Mutating a minibinder against a glutaredoxin-related protein

The surface in question, on a glutaredoxin-related protein from Bacillota, combines a helical face of hydrophobic and charged side chains with neighbouring loops.

Target sequence: MMKIYGSSLCPDCIQCLENLKRSNISYEFIDIHENMANLKAFLRLRDTNPAFDEIKRNGYVGIPAIVMEDGEIELDWEKKYGL

The starting minibinder, 72 residues long: SMKKRIKKAKKGIKKLKKKEAKAGGKEKKDLKQKLLFLEYWYEMLQLMAESEDPEDERPFDSLFDIFENMVQ

Predicted starting complex, target first:
């Protein structure tokens, strides 16, 4: 199942989830504000996966972060799931 | 050190709170949202610093990077 790392306090994350619901795409939302384990998991991805290199250079957090079932990470949610 | 980085993060939040207090309209709303994220992550920094996993600081680098970029 697709996993979305993000926050219910993040407007981009909310829009991403709304777009996925409209498209009937199944996902698991992992709220990094809900508990420490979720935050640590996101930070490990952000620190170790080269997909985050550009957003880190540009000073962005990197949420929503979409993790596909095959492990591929998508950070440009608007391009992929924006309408 | 961790304590120095946490102290720097707290100073950044304090600076941003002053900016938010003087701001109006859209800027104030944007700053309020930033402060919600930063205060939560500051709390998480303190909890992580109290952890008994003392030698793995790599998860903290990303969090400090986020702080530094948001308080600019």
């Amino acid at each position: 199942m697709m996993k979305i790392y993000g926050s219910s306090l993040c407007p981009d994350c909310i829009q991403c989830l709304e777009n996925l619901k409209r498209s009937n795409i199944s996902y698991e939302f992992i709220d990094i504000h809900e508990n420490m384990a979720n935050l640590k998991a996101f930070l490990r991805l952000r620190d170790t996966n080269p997909a985050f290199d550009e957003i880190k250079r540009n000073g962005y957090v990197g949420i929503p972060a979409i993790v596909m079932e095959d492990g591929e990470i998508e950070l440009d949610w608007e391009k992929k799931y924006g309408l | 050190s961790m304590k120095k980085r946490i102290k720097k993060a707290k100073k950044g939040i304090k600076k941003l709170k002053k900016k938010e207090a003087k701001a109006g309209g859209k800027e104030k709303k944007d700053l309020k949202q930033k402060l919600l994220f930063l205060e939560y992550w500051y709390e998480m920094l303190q909890l992580m610093a109290e952890s008994e996993d003392p030698e793995d600081e790599r998860p903290f680098d990303s969090l400090f990077d986020i702080f530094e970029n948001m308080v600019q």

All structures and binding effects described here were predicted, not measured. The starting binder could not be placed reliably on the target. Each design was made from the incumbent, the best so far, and compared with it. Mutations always refer to the binder.

1. Y40M+W41F+I66Q left predicted affinity about the same, and the starting sequence remained the incumbent. With or without these changes to binder helices 2 and 3, the placement was too uncertain to interpret.

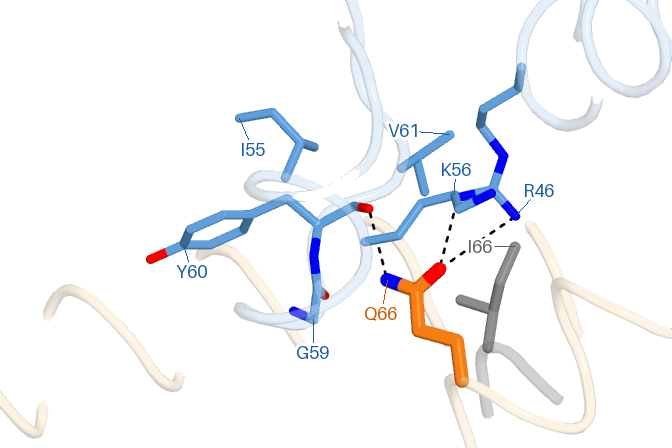
I66Q near target R46 and V61, with the old binder laid onto the new pose (old side chain gray, new orange, target residues blue). Here and below, any dashes link polar atoms that lie close in one sampled model; the text goes by what most predictions agree on, which may be fewer bonds.

2. M44V+S62H+L63R was predicted to impair binding. It put a charge in place of a helix 3 leucine, but without a dependable pose the loss could not be traced to any contact.

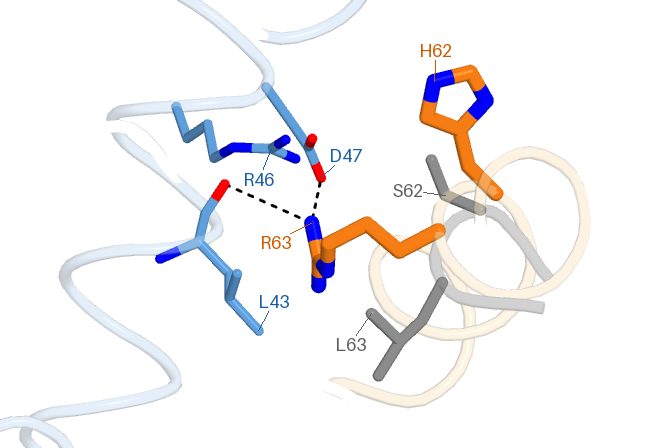
S62H+L63R near target L43, R46 and D47, with the old binder laid onto the new pose.

3. F37A+I66L was less likely to bind, by the model. An aromatic ring was removed from helix 2 and an aliphatic side chain reshaped in helix 3, but the docking stayed unresolved and offered no explanation.

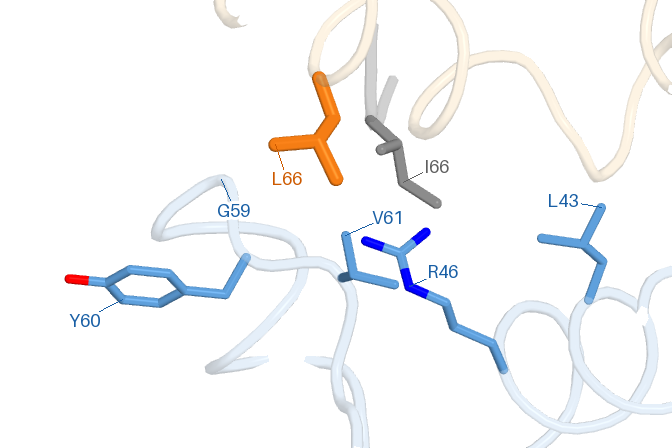
I66L beside target L43, R46 and V61.

4. L47E+M48L gave much higher predicted affinity and became the incumbent. The binder now had a defined pose, in which both new helix 2 residues lay against target M36. Leucine suits a methionine neighbour, as can the aliphatic stem of glutamate, but neither mutation was tested alone.

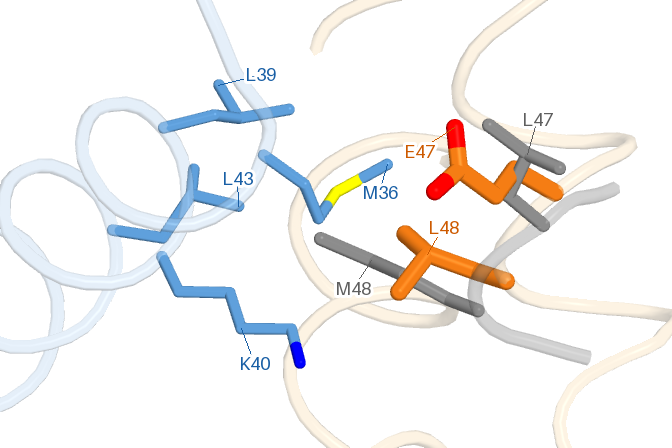
L47E+M48L with target M36, L39, K40 and L43.

5. Q33I+M44F made little difference to predicted binding and was not kept. Binder Q33 had hydrogen-bonded to the backbone of target L9, whereas isoleucine only grazed target L9 and P11. Phenylalanine at 44 retained the methionine's contacts with target H33, M36 and L39 and added N35, suggesting room for a ring there.

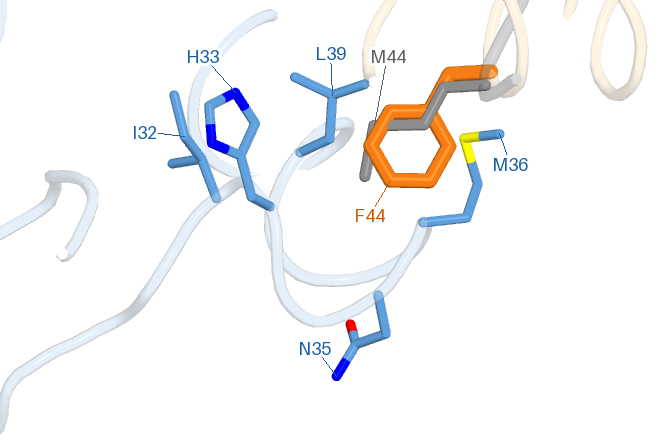
M44F among target H33, N35, M36 and L39.

6. L36F+E47V+P59A was expected to be a weaker binder. Position 36 lost its faint contact with target L9, while 47 and 59 still met target M36 and K40, respectively. Elsewhere, binder F37 and Y40 left target L9, and binder M44 left target H33. Those losses may have outweighed the gains, which included a salt bridge from binder E55 to target R44.

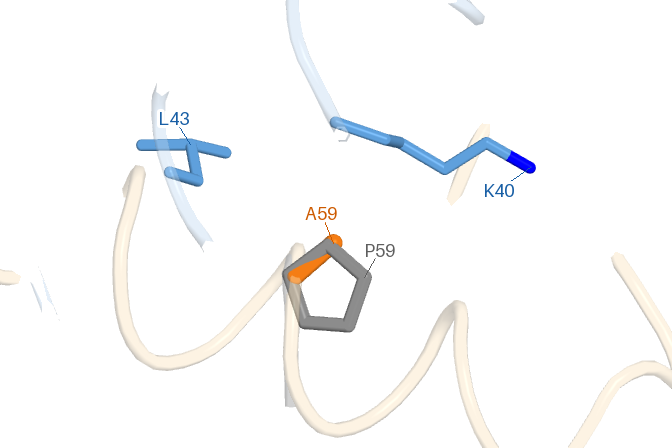
P59A beside target K40 and L43.

7. With Y40F+W41F+M44Q, predicted affinity was essentially unchanged, and the incumbent stood. The ring at 40 stayed on target H33 and exchanged target L9 for I32. Position 41 lost its hydrogen bond and packing with target H33, and glutamine at 44 held only target M36 and L39. Some contacts to the histidine were apparently dispensable in this combination.

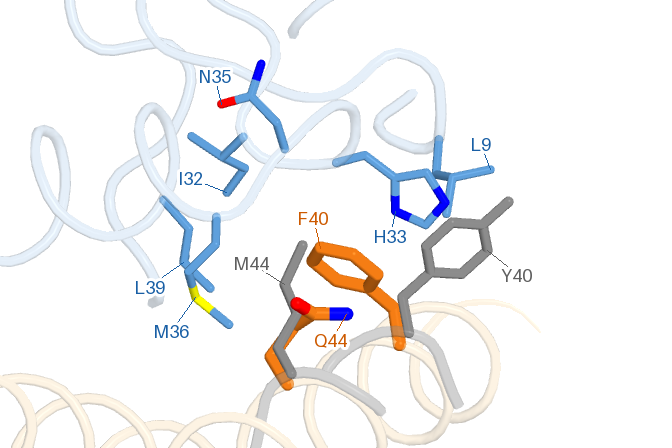
Y40F+M44Q with target L9, I32, H33 and M36.

8. F37D+Y40N+R58N was predicted to impair binding severely, and no reliable pose remained. Binder F37 had rested on target L9, C10, H33 and I63, and binder Y40 on target L9 and H33, while binder R58 only brushed target D47. Putting small polar groups, one of them charged, against that largely nonpolar loop patch was the likeliest cause.

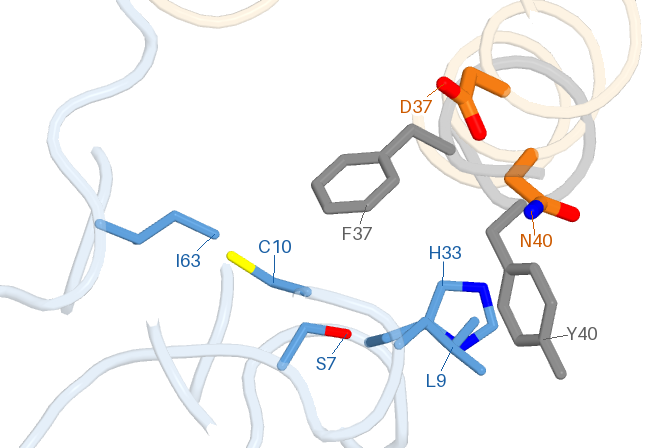
F37D+Y40N near target L9, C10, H33 and I63.

9. P59Y was predicted to improve binding and was carried forward. In helix 3, the proline had touched only target K40. Tyrosine extended along target K40, L43 and R44 and hydrogen-bonded to that arginine. This wider coverage of the target helix plausibly outweighed the packing lost between binder Y40 and target L9, and between binder M44 and target H33.

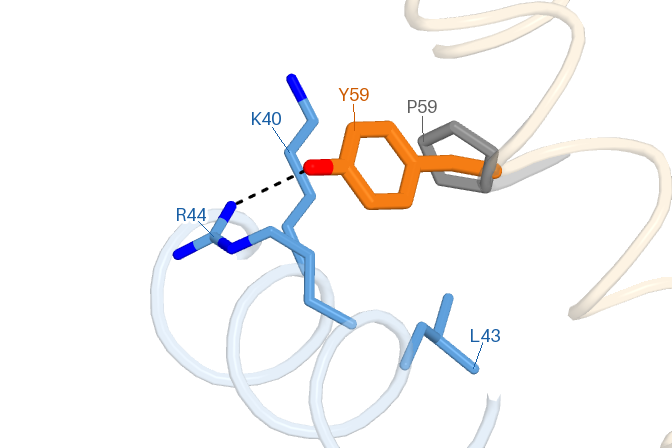
P59Y with target K40, L43 and R44.

10. Predicted affinity was lower for R58Q+S62Y. Neither residue at 58 engaged the target steadily. Tyrosine at 62 preserved the serine's hydrogen bond to target D47 and added packing against target L43 and D47, but binder L63 came off target L39. The bulky ring may have propped the helices apart.

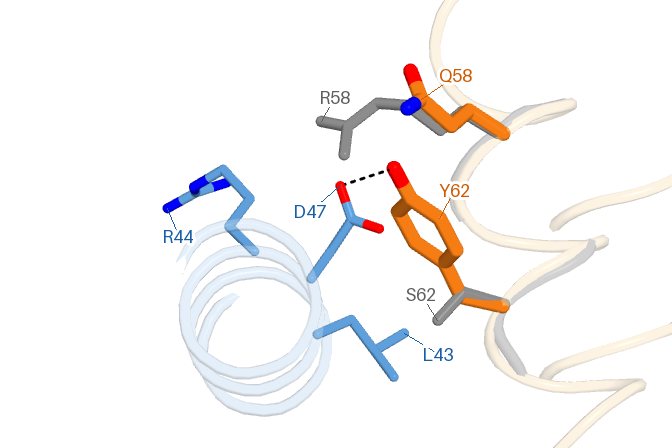
R58Q+S62Y near target L43, R44 and D47.

11. Q33I+F37M+Y40I was expected to be a far stronger binder and took over as incumbent. Position 33 gave up its hydrogen bond to the target L9 backbone but stayed on target P11. Methionine at 37 covered target L9, C10 and H33, no longer reaching I63. Isoleucine at 40 kept target H33 without the tyrosine's bond to the target N35 backbone. Meanwhile, binder M44 regained target H33 and binder S62 met target L43. Aliphatic side chains may have let the binder seat better, though no single mutation could be credited.

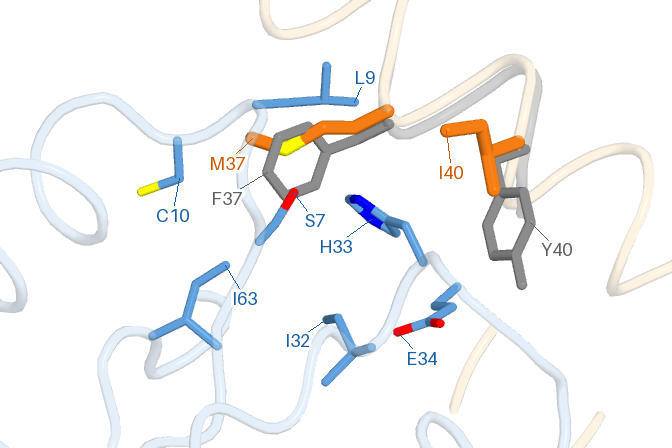
F37M+Y40I among target L9, C10, I32 and H33.

12. By the model, M37I+D56I+Y59Q was much less likely to bind. Isoleucine at 37 missed target C10, and the salt bridge from binder D56 to target K40 gave way to simple packing. Glutamine at 59 bonded to the backbone of that lysine but let go of target R44. Binder I33, S62 and L63 also lost packing, and new polar contacts from binder E55 and N69 evidently did not compensate.

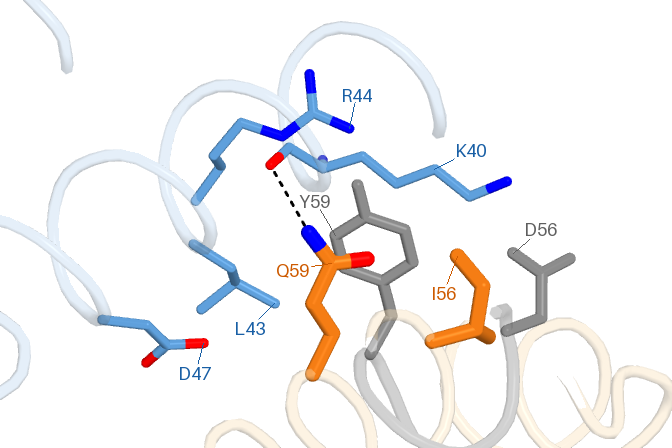
D56I+Y59Q with target K40, L43 and R44.

13. For I33M+D56E+I66Q, predicted affinity was far lower, and the pose became uncertain. The incumbent had set I33 on target P11, D56 against target K40, and I66 on target R46 and V61. Glutamate kept the charge but lengthened the reach, and glutamine made a hydrophobic contact polar. Any of the changes could have contributed.

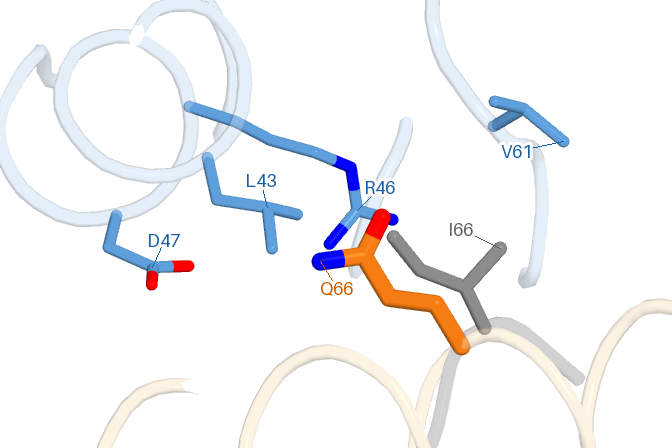
I66Q near target L43, R46 and V61, with the variant laid onto the incumbent's pose.

14. S62N had no clear effect on predicted binding and was not adopted. Serine had packed against target L43 and hydrogen-bonded to target D47, whereas asparagine merely skimmed both. That hydrogen bond therefore seemed to be worth little.

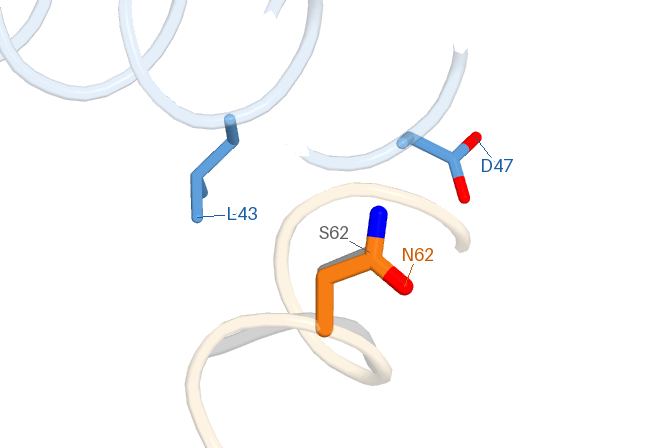
S62N beside target L43 and D47.

15. L36M+R58K+I66M was expected to bind about as well as the incumbent, which stayed. Methionine at 36 maintained contact with target L9, and at 66 it held target R46 and V61 while adding L43. Position 58 lost only a glancing contact with target R44. Both hydrophobic sites appeared to accept a flexible substitute of similar size.

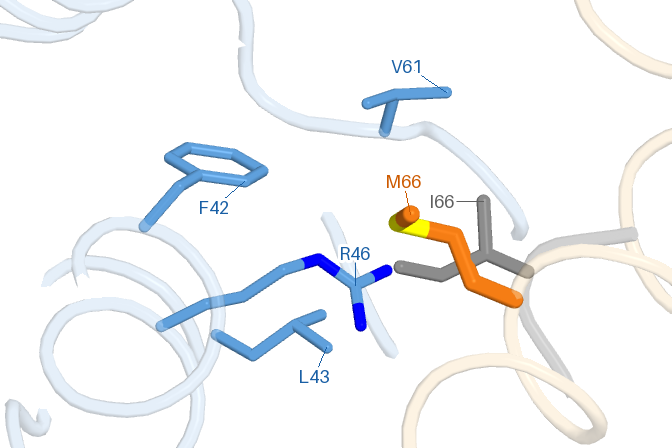
I66M among target F42, L43, R46 and V61.

16. Y59A left predicted affinity roughly level, so tyrosine was retained. Alanine touched only target K40, giving up target L43 and R44 along with the hydrogen bond. The contacts did not explain this tolerance after design 9; perhaps the remodelled helix 2 had made the ring less important.

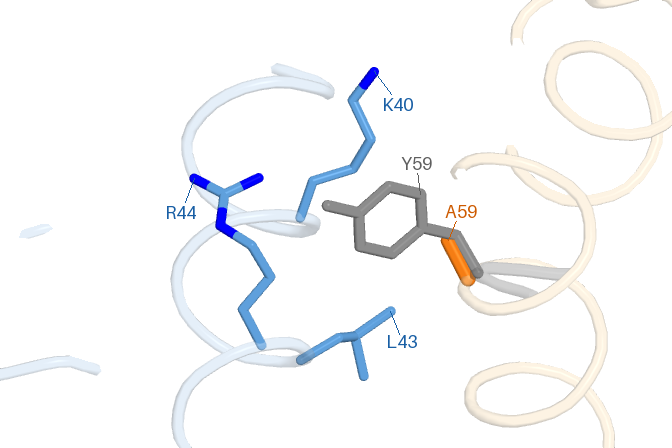
Y59A with target K40, L43 and R44.

17. L36D+E47Q+L63R was expected to be a much weaker binder, and it could not be placed with confidence. Binder L36 had lain against target L9, binder E47 against target M36, and binder L63 against target L39. Introducing charges into both leucine pairings was probably more disruptive than the conservative change at 47.

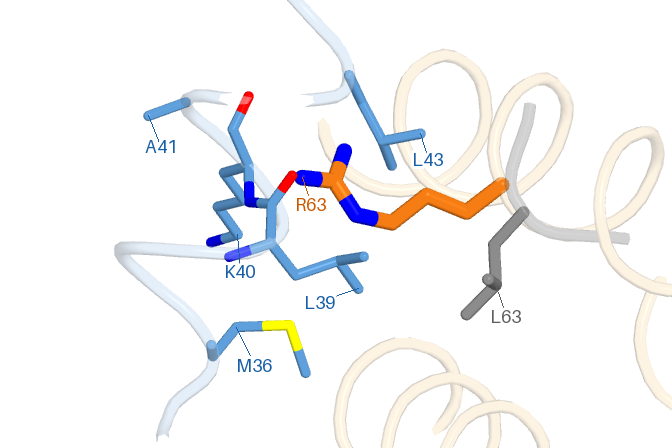
L63R near target M36, L39 and L43, with the variant laid onto the incumbent's pose.

18. I33Y+S62H+I66A was predicted to impair binding greatly. Tyrosine at 33 spread from target P11 onto L9 and C10, seemingly displacing binder L36 and M37 from that loop. Histidine at 62 still engaged target L43 and D47, but alanine at 66 lost target V61 and scarcely reached R46. Crowding at one site and underfilling at another may have combined, despite new contacts from binder N69 and M70.

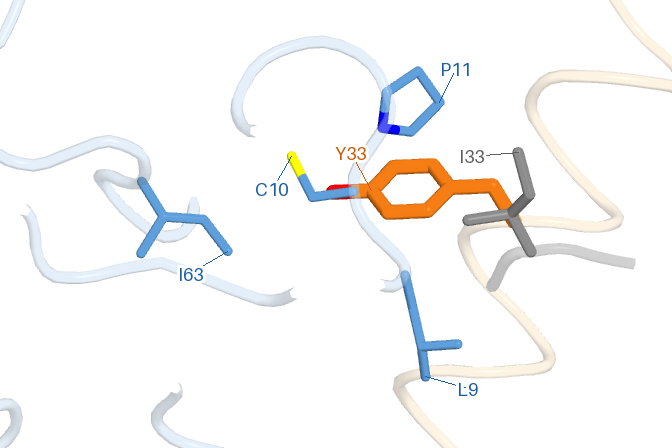
I33Y beside target L9, C10 and P11.

19. I33V+I66V+N69Q had much lower predicted affinity. Valine at 33 lost target P11 and only brushed L9, while valine at 66 still met target R46 and V61. Glutamine at 69 stayed on target G59 and added a hydrogen bond to target R46. Shortening both isoleucines may have loosened the fit, although the contact changes were modest for so large a drop.

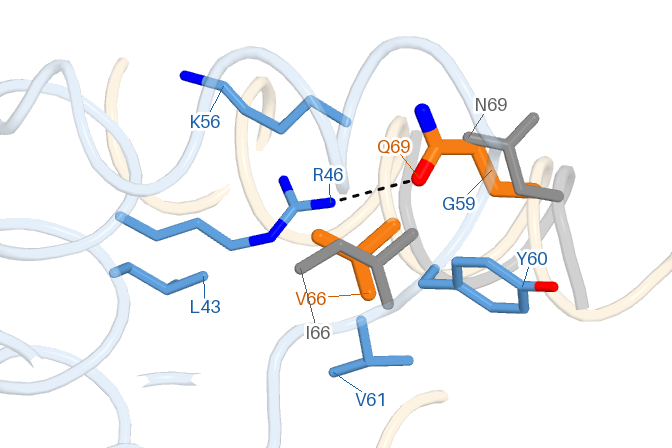
I66V+N69Q with target R46, G59 and V61.

The best overall was design 11, which carried Q33I+F37M+Y40I+L47E+M48L+P59Y and had far higher predicted affinity than the start.

Its sequence: SMKKRIKKAKKGIKKLKKKEAKAGGKEKKDLKIKLLMLEIWYEMLQELAESEDPEDERYFDSLFDIFENMVQ

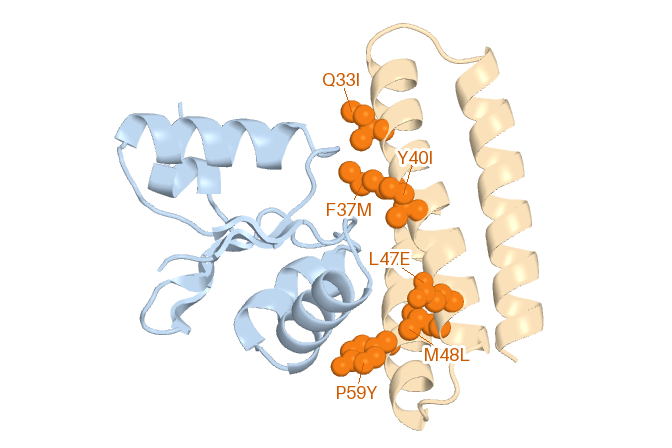
The whole final complex, with the target pale blue, the binder pale orange and side chains that differ from the start as orange spheres.

On binder helix 2, the predictions favored medium-sized nonpolar side chains, I33, L36, M37 and I40, over target L9, C10, P11 and H33. They also favored the binder pair E47 and L48 against target M36. Between these groups, binder W41 and M44 contacted target H33 but tolerated some substitution.

On helix 3, the favored arrangement had aspartate at 56 facing target K40, leucine at 63 on target L39, and isoleucine or methionine at 66 against target R46 and V61. Tyrosine at 59 helped in an earlier background but was later replaceable by alanine, and serine or asparagine sufficed at 62. The predictions argued against charges at binder 36, 37 or 63, rings at 33 or 62, and shorter side chains at 33 and 66, though these warnings all rested on combined mutations. Overall, they favored close nonpolar packing more consistently than added hydrogen bonds.